# Editing an antibody against SUMO

The target is small ubiquitin-related modifier (SUMO) from Lophotrochozoa, a protein that cells attach to other proteins to regulate them. The binding site is mostly acidic loops, with exposed hydrophobic side chains and neighbouring stretches of helix and strand.

Target sequence: MTDKETKDVKPNTDHVNLRVSNQDGSSVTFKIKKHASLKKLMNAYCAREGIDMNAVKFRFDGVPLNPEDTAADLNMEDDDTIDVFQNQTGGGLVEAC

The binder is an antibody Fv, numbered sequentially along each chain.

Starting sequences: VH: QVQLQQSGPELVRPGASVKMSCKASGYTSKVRSIHWVKQRPGQALEWIGMIWVPKGKATLNQKFRGKATLNVDKSSNTAYMQLSSLTSEDSAVYYCARLDRGEFYWGQGTTLTVSS VL: DIQMTQSPASLSASVGETVTITCRASENIFNKLTWYQQKQGKSPQLLVYNANKLAEGVPSRFSGSGSGTQFSLKINSLQPEDFGGYFCQHTFDPPFTFGGGTKLEVK

This is the structural model for those sequences.
């Protein structure tokens, strides 16, 4: 309960809430540190959904996400949505992780 | 709240190069990617490419490789497109646009006229 | 590359009529389809995003529909200001290609 920068920062600071939305329209929200690798979010999503990370692509505004990017690198804000799509072209499904 | 201001019209000779600019102003912390689009009179729009402003990484339409080069100056929030080896086929209006949450927000366009 | 096929290329109609313009994608683009209006000599103006979401300030006589590979823009009860150019664009995967456009002219 000491007064450090952490007490002042709650409204706008270290974390961002990001939605991950799949092709069916289902979404999951993750709270992450803005400077954490988005790889952690991608891994968490794939583990939750039982899918292989290599079987999907993550996009932000149509732009492929690099796992090494951070929310701060991409100017992401609360309630921004990351889209996830199967790697299939032409209708095949990939194996779950 | 973000405005894109493009550089003025250009009249150039065949074989030359031209560099046009797209300056973001206002709430520029929201700018993520800048896209470039070509429109010749009476023809469909063509997506030239994009640059991811925070990282300066560009992706080009293969049709424009060797023709267009995209850059950004982060300190001035200005994206640039250079067109090389100009011909009359390059005469067009060129738009920049920012993409935000699936929507393009367009600059006013830069008219390029390539004339002997 | 995902190709966008737009039809018709031109269309004549009268004020008060209802018209429909279509775009077909060569691959599944889900709902990542945008419709624009463009007046002669002006920048494109957003009408519909994510296939069926009306942009702010756009009259409700405009509507978008479709998903996957087939999309339509419908304009009910045409007004004089609706004549001009229309085109679609996808934002699913670069290159973000455009339909060939539709010129909507007064009959």
């Amino acid at each position: 309960m000491t007064d450090k920068e952490t007490k002042d920062v709650k409204p706008n600071t270290d974390h961002v809430n990001l939605r991950v939305s799949n092709q069916d329209g289902s979404s999951v929200t993750f709270k992450i540190k803005k400077h954490a690798s988005l790889k952690k979010l991608m891994n968490a999503y794939c583990a939750r959904e039982g899918i292989d990370m290599n079987a999907v692509k993550f996009r932000f505004d149509g732009v492929p996400l690099n796992p090494e990017d951070t929310a701060a690198d991409l100017n992401m804000e609360d309630d921004d949505t990351i889209d996830v799509f199967q790697n299939q072209t032409g209708g095949g499904l990939v194996e779950a992780c | 709240q973000v405005q894109l201001q493009q550089s003025g019209p250009e009249l150039v000779r065949p074989g030359a190069s031209v560099k046009m600019s797209c300056k973001a102003s206002g709430y520029t912390s929201k700018v993520r990617s800048i896209h470039w689009v070509k429109q010749r009179p009476g023809q469909a729009l063509e997506w030239i490419g994009m640059i991811w402003v925070p990282k300066g990484k560009a992706t080009l339409n293969q049709k424009f490789r060797g023709k267009a080069t995209l850059n950004v100056d982060k300190s001035s929030n200005t994206a640039y497109m250079q067109l090389s080896s100009l011909t009359s086929e390059d005469s067009a209006v060129y738009y920049c646009a920012r993409l935000d949450r699936g929507e393009f927000y367009w600059g006013q366009g830069t008219t390029l006229t390539v004339s002997s | 590359d995902i190709q966008m096929t737009q039809s018709p290329a031109s269309l004549s109609a009268s004020v008060g009529e209802t018209v429909t313009i279509t775009c077909r994608a060569s691959e599944n683009i889900f709902n990542k389809l945008t419709w624009y209006q463009q007046k002669q000599g002006k920048s494109p103006q957003l009408l519909v995003y994510n296939a069926n979401k009306l942009a702010e300030g756009v009259p409700s006589r405009f509507s978008g529909s479709g998903s996957g590979t087939q999309f339509s823009l419908k304009i009910n009860s045409l007004q004089p200001e609706d004549f001009g150019g229309y085109f679609c664009q996808h934002t699913f995967d670069p290159p973000f290609t455009f339909g060939g456009g539709t010129k909507l002219e007064v009959k």

All structures and binding effects described here are computed, not measured. Each candidate is made from the parent sequence, meaning the best design so far, and compared with it.

## Heavy-chain K57R

Heavy-chain K57 has no lasting contact with the target. What happens when it becomes arginine?

Predicted binding is improved, and K57R joins the parent sequence. The arginine forms a salt bridge with target D69, probably helped by its longer reach and broad charged tip.

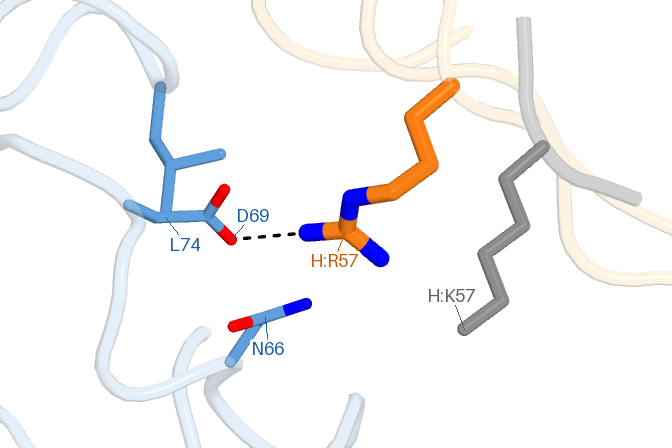
Heavy-chain K57R near target N66, D69 and L74, with the old side chain gray, the new one orange and target residues blue. Throughout, dashed lines are the polar contacts of just the one model drawn; the text goes by what most predictions agree on, which may be fewer bonds.

## Heavy-chain K30T

Heavy-chain K30 only grazes target N75 and E77. Does a change to threonine matter?

Predicted affinity decreases, so lysine stays. Threonine grazes the same pair, leaving the result unexplained by contacts, though losing positive charge near an acidic surface may contribute.

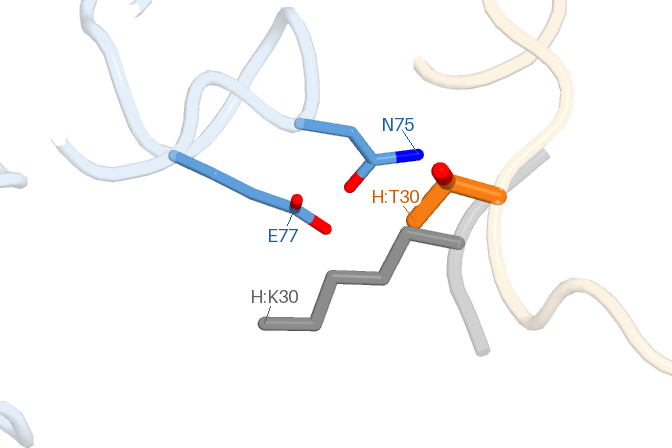
Heavy-chain K30T beside target N75 and E77.

## Heavy-chain M50I

Heavy-chain M50 rests against target V63. How does isoleucine compare?

Predicted binding is much weaker, and the edit is dropped. Isoleucine still touches V63, so the contacts offer no explanation. Its branched shape may fit less well than flexible methionine.

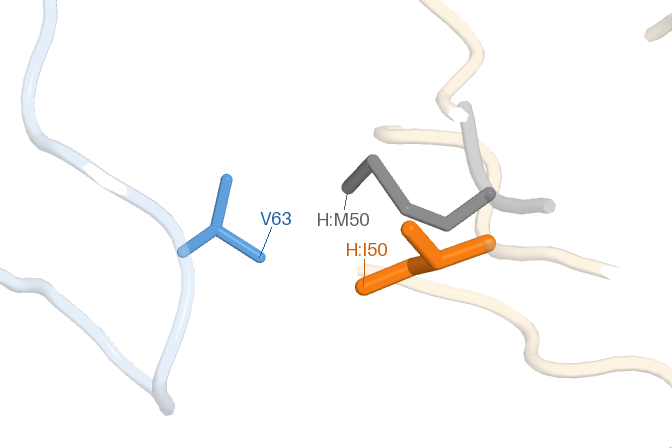
Heavy-chain M50I beside target V63.

## Heavy-chain R32Q

Heavy-chain R32 lies against target F60, hydrogen-bonds to the N75 backbone and forms salt bridges with E77 and D80. What does glutamine do here?

The modelled interaction gets far weaker, and arginine stays. Glutamine touches target F60 and bonds to the L74 and N75 backbones, but both salt bridges vanish, suggesting that charge matters.

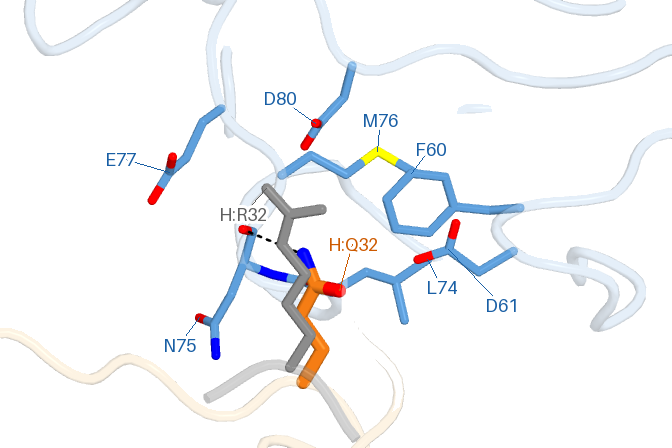
Heavy-chain R32Q among target F60, L74, N75, E77 and D80.

## Light-chain F96Y

Light-chain F96 sits against target G62 and V63. What follows from adding tyrosine's hydroxyl?

Predicted affinity decreases sharply, and phenylalanine is kept. Tyrosine trades that packing for a hydrogen bond to the target G62 backbone, while heavy-chain R32 loses its bridge to target E77. Accommodating the hydroxyl may shift the interface.

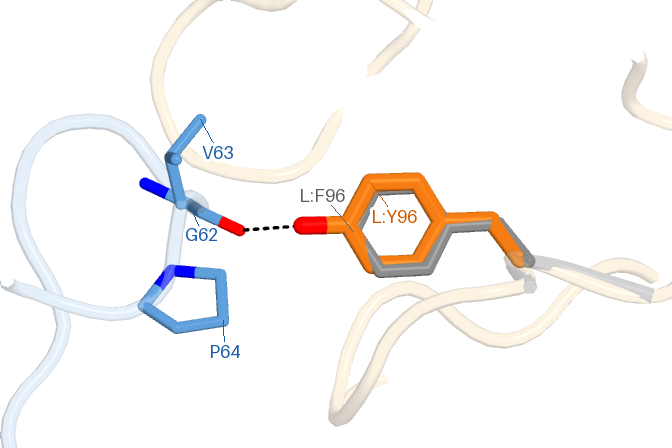
Light-chain F96Y near target G62, V63 and P64, with the old binder overlaid on the new pose.

## Heavy-chain R32K/R57T and light-chain F30S/K32T

Heavy-chain R32 pairs with target E77 and D80, and heavy-chain R57 with target D69. Light-chain F30 touches target Q23 and F85, while light-chain K32 pairs with target D83. What if all four change?

Predicted binding is greatly reduced, and the candidate is discarded. It cannot be placed reliably on the target, so its contacts are unknown. Removing two positive charges and an aromatic ring may be too much together.

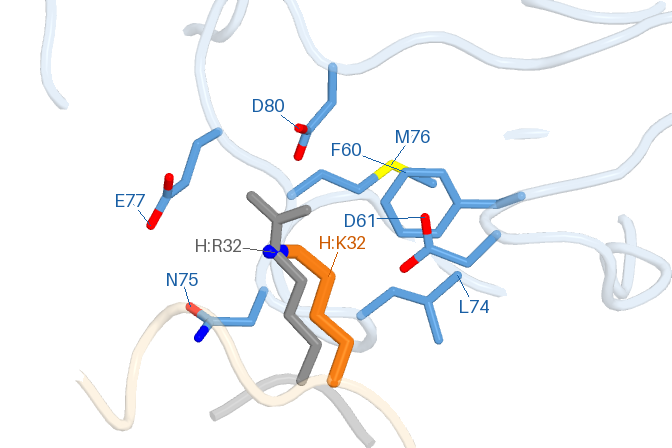
Heavy-chain R32K with target F60, N75, E77 and D80.

## Light-chain F92W

Light-chain F92 leans on target F85, and its backbone hydrogen-bonds to target R59. How does the larger tryptophan fare?

Predicted binding is weaker, so the parent sequence stands. Tryptophan keeps both contacts and adds packing against target K57 and R59. However, heavy-chain R32 loses its bridge to target E77 and light-chain F96 leaves target G62, so the bulk may disturb the fit elsewhere.

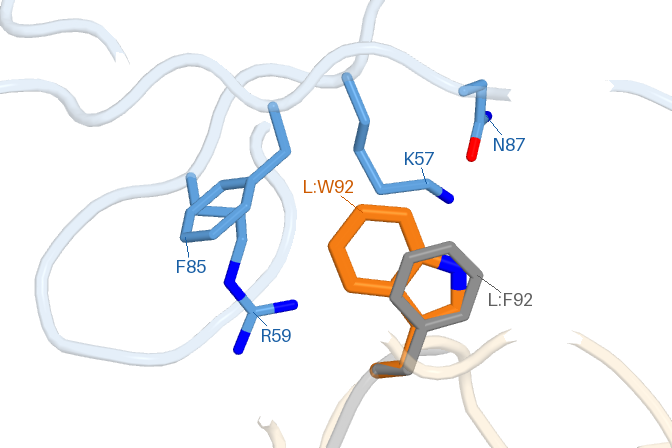
Light-chain F92W near target K57, R59 and F85, with the old binder overlaid on the new pose.

## Heavy-chain D100N/R101K and light-chain F92L/P94A

Heavy-chain D100 has no stable partner, while R101 pairs with target D80. Light-chain F92 contacts target R59 and F85, and light-chain P94 covers target V63 and P64. What do these replacements do together?

Predicted affinity decreases, and none is kept. Lysine and leucine retain their predecessors' partners, and asparagine finds none. Alanine merely brushes target G62, making lost hydrophobic packing a plausible but unisolated cause.

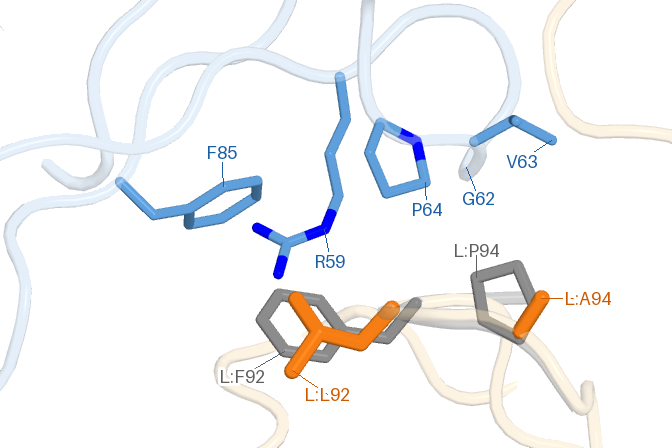
Light-chain F92L/P94A with target R59, G62, V63, P64 and F85.

## Light-chain P94Y

Light-chain P94 covers target V63 and P64. What happens with tyrosine there?

The modelled interaction gets much weaker, and proline stays. Tyrosine touches only target P64. Light-chain D93 gains a salt bridge to target K57, but light-chain K32 and heavy-chain R32 lose theirs to target D83 and E77, respectively. The large ring probably displaces the binder.

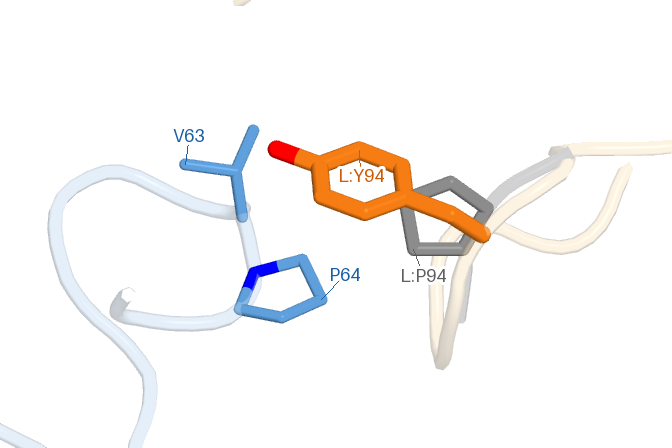
Light-chain P94Y near target V63 and P64, with the old binder overlaid on the new pose.

## Heavy-chain P54N

Heavy-chain P54 rests on target D73 and N75. What is the effect of asparagine?

Predicted affinity increases, and P54N is carried forward. Asparagine still touches target D73 and hydrogen-bonds to the A72 backbone. Proline cannot donate such a bond, which likely explains the gain.

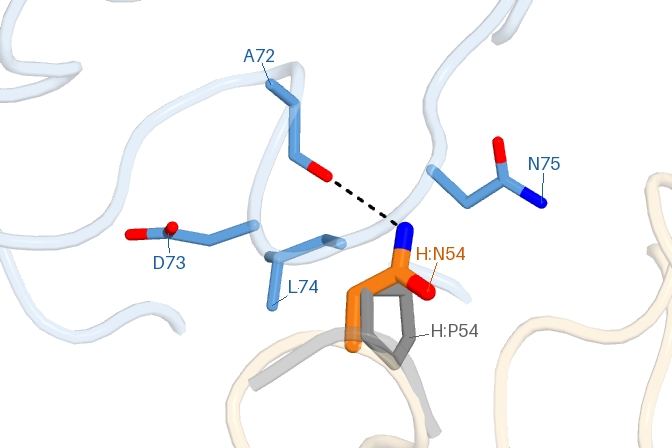
Heavy-chain P54N beside target A72, D73, L74 and N75.

## Heavy-chain N54P/R57K/D100Y and light-chain K53T

Heavy-chain N54 bonds to target A72, heavy-chain R57 pairs with target D69, and heavy-chain D100 lies near the like-charged target D61. Light-chain K53 has no regular partner. How does this combination fare?

Predicted binding is reduced, and the parent sequence stands. Tyrosine hydrogen-bonds to target E77 and threonine remains unengaged, but the A72 bond and D69 bridge disappear. Undoing two earlier gains probably outweighs any benefit.

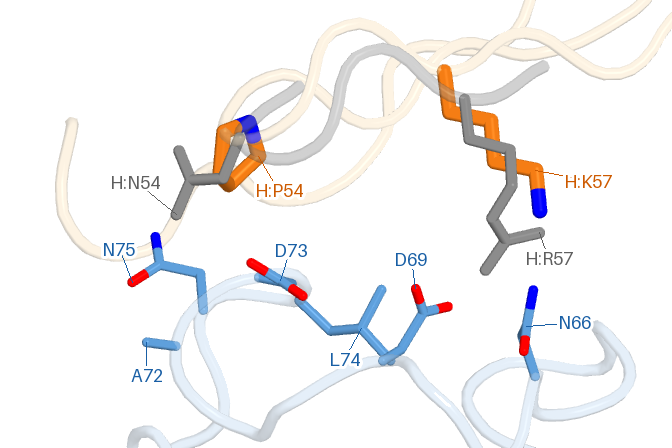
Heavy-chain N54P/R57K with target N66, D69, A72 and D73.

## Heavy-chain K55S/R57K/E103P and light-chain F30Y

Heavy-chain K55 bridges to target D69 and D73, heavy-chain R57 also reaches D69, and heavy-chain E103 lacks a stable contact. Light-chain F30 touches target Q23 and F85. What comes of editing all four?

Predicted binding is weaker, so none is adopted. Serine touches target D73 without salt bridges, while the other three positions keep their contact patterns. Weaker attraction around target D69 and D73 may contribute, but the effects cannot be separated.

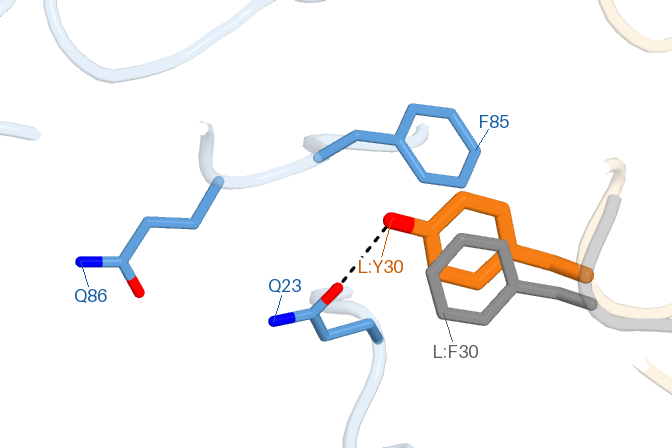
Light-chain F30Y near target Q23, F85 and Q86.

## Light-chain F30I

Light-chain F30 lies against target Q23 and F85. What if isoleucine replaces it?

Predicted binding is essentially unchanged, and the parent sequence stays as it is. Isoleucine loses Q23 but holds F85, suggesting that a smaller hydrophobic side chain suffices.

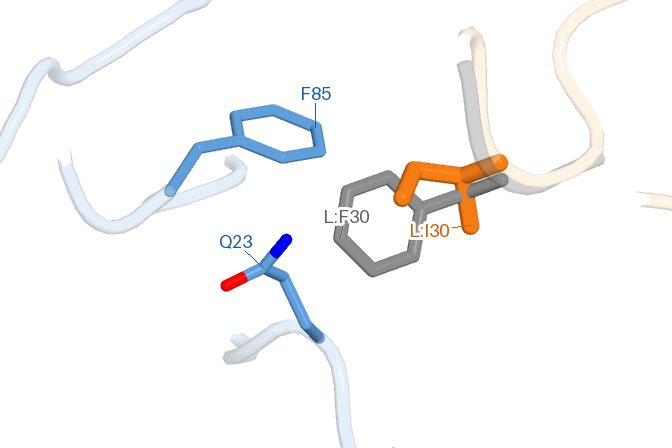
Light-chain F30I beside target Q23 and F85.

## Heavy-chain S29D/K55I/D100H and light-chain F30I

Heavy-chain S29 bonds through its backbone to target N75, heavy-chain K55 bridges to target D69 and D73, and heavy-chain D100 sits near target D61. Light-chain F30 touches target Q23 and F85. What is the net effect of these edits?

The modelled interaction gets stronger, and all four enter the parent sequence. Aspartate keeps the backbone bond, heavy-chain I55 rests on target D73, and light-chain I30 touches both former partners. Histidine brushes target E77 and removes the like-charge pairing with D61. That relief may offset the lost salt bridges, though no edit can be credited alone.

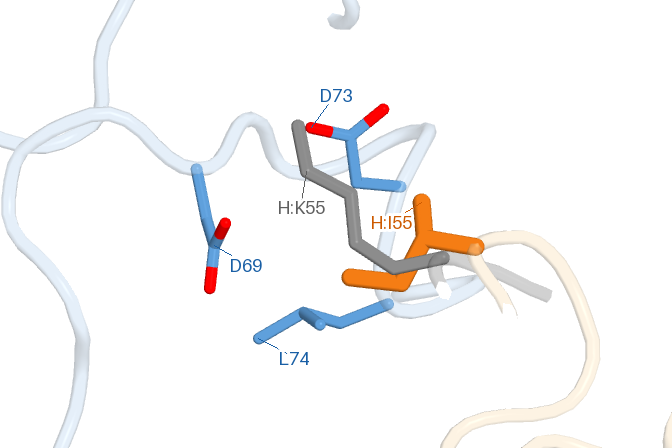
Heavy-chain K55I near target D69, D73 and L74.

## Heavy-chain V31M and light-chain I30V/D93N/F96I

Heavy-chain V31 bonds through its backbone to target N75. On the light chain, I30 touches target Q23 and F85, D93 pairs with target R59, and F96 covers target G62 and V63. How do the replacements compare?

Predicted affinity decreases, and the candidate is dropped. Methionine and valine preserve the earlier contacts, but asparagine turns the salt bridge into a hydrogen bond, and light-chain I96 makes no lasting contact. Either loss could be responsible.

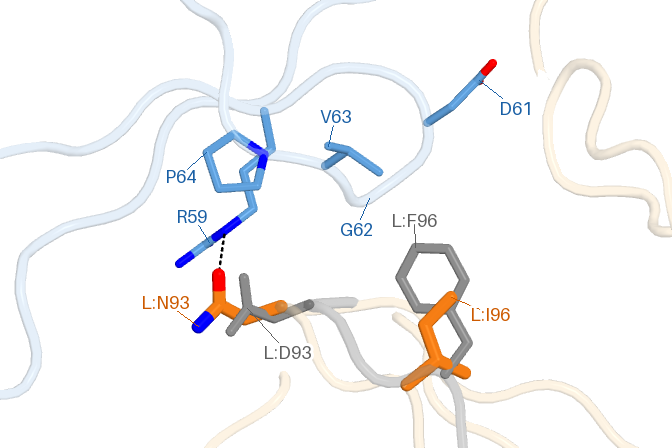
Light-chain D93N/F96I with target R59, G62 and V63.

## Light-chain P94L

Light-chain P94 still rests on target V63 and P64. What does leucine do there?

Predicted binding is about the same, and proline is retained. Leucine touches both residues, unlike alanine or tyrosine, suggesting that a medium-sized nonpolar side chain suits this patch.

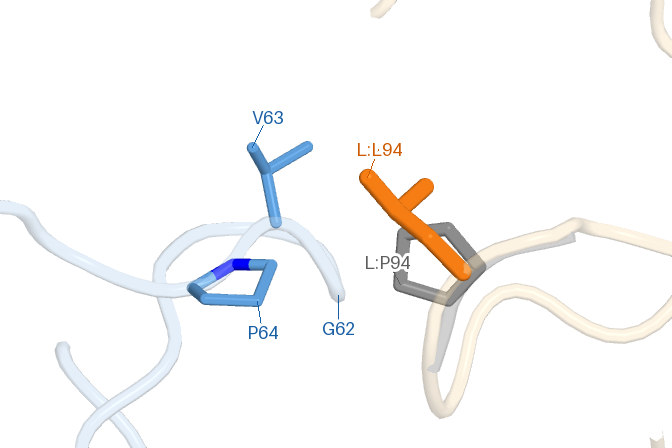
Light-chain P94L beside target G62, V63 and P64.

## Heavy-chain N54P/I55N/R57K and light-chain I30F

Heavy-chain N54, I55 and R57 engage target A72, D73 and D69, respectively, while light-chain I30 touches target Q23 and F85. What happens when they change together?

Predicted binding is much weaker, and the edits are discarded. Lysine keeps the D69 bridge and phenylalanine keeps both partners, but proline loses the A72 bond and heavy-chain N55 only skims target D73 and L74. The three heavy-chain edits may jointly loosen their loop's grip.

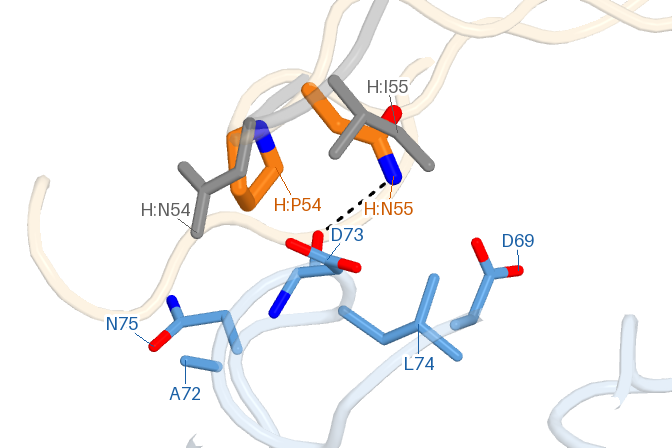
Heavy-chain N54P/I55N with target D69, A72, D73 and L74.

## The resulting design and the target's preferences

The best design carries heavy-chain S29D/P54N/K55I/R57 in place of K57, along with heavy-chain D100H and light-chain F30I. Its predicted binding is far stronger than the starting design's, and its interface is modelled with confidence.

Final sequences: VH: QVQLQQSGPELVRPGASVKMSCKASGYTDKVRSIHWVKQRPGQALEWIGMIWVNIGRATLNQKFRGKATLNVDKSSNTAYMQLSSLTSEDSAVYYCARLHRGEFYWGQGTTLTVSS VL: DIQMTQSPASLSASVGETVTITCRASENIINKLTWYQQKQGKSPQLLVYNANKLAEGVPSRFSGSGSGTQFSLKINSLQPEDFGGYFCQHTFDPPFTFGGGTKLEVK

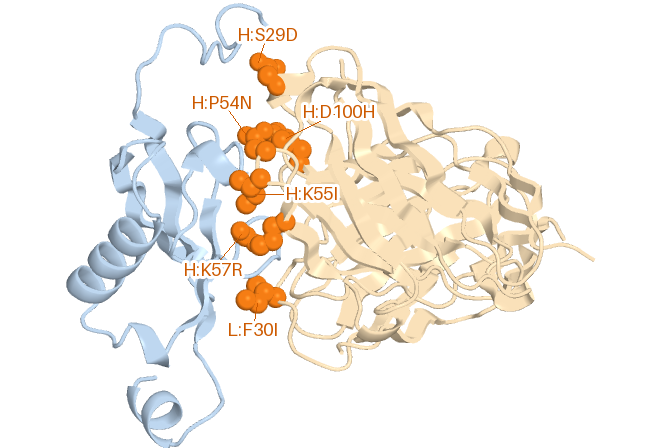
The final complex, with the target pale blue, the binder pale orange and side chains that differ from the start as orange spheres.

The predictions favor positive charge facing the target's acids: heavy-chain R32 and R101 at target E77 and D80, heavy-chain R57 at target D69, and light-chain K32 at target D83. Light-chain D93 complements target R59, and heavy-chain N54 offers a hydrogen bond to the target A72 backbone.

They also favor closely fitted nonpolar side chains. Heavy-chain M50 and W52 and light-chain P94 and F96 surround target V63, while light-chain I30 and F92 meet target F85. Light-chain position 94 accepts proline or leucine, and position 30 phenylalanine or isoleucine.

The changes to avoid are neutral replacements like heavy-chain K30T and R32Q, the branching of heavy-chain M50I, and the added bulk or polarity of light-chain F92W, P94Y and F96Y. Less certainly, the predictions disfavor an acid beside target D61.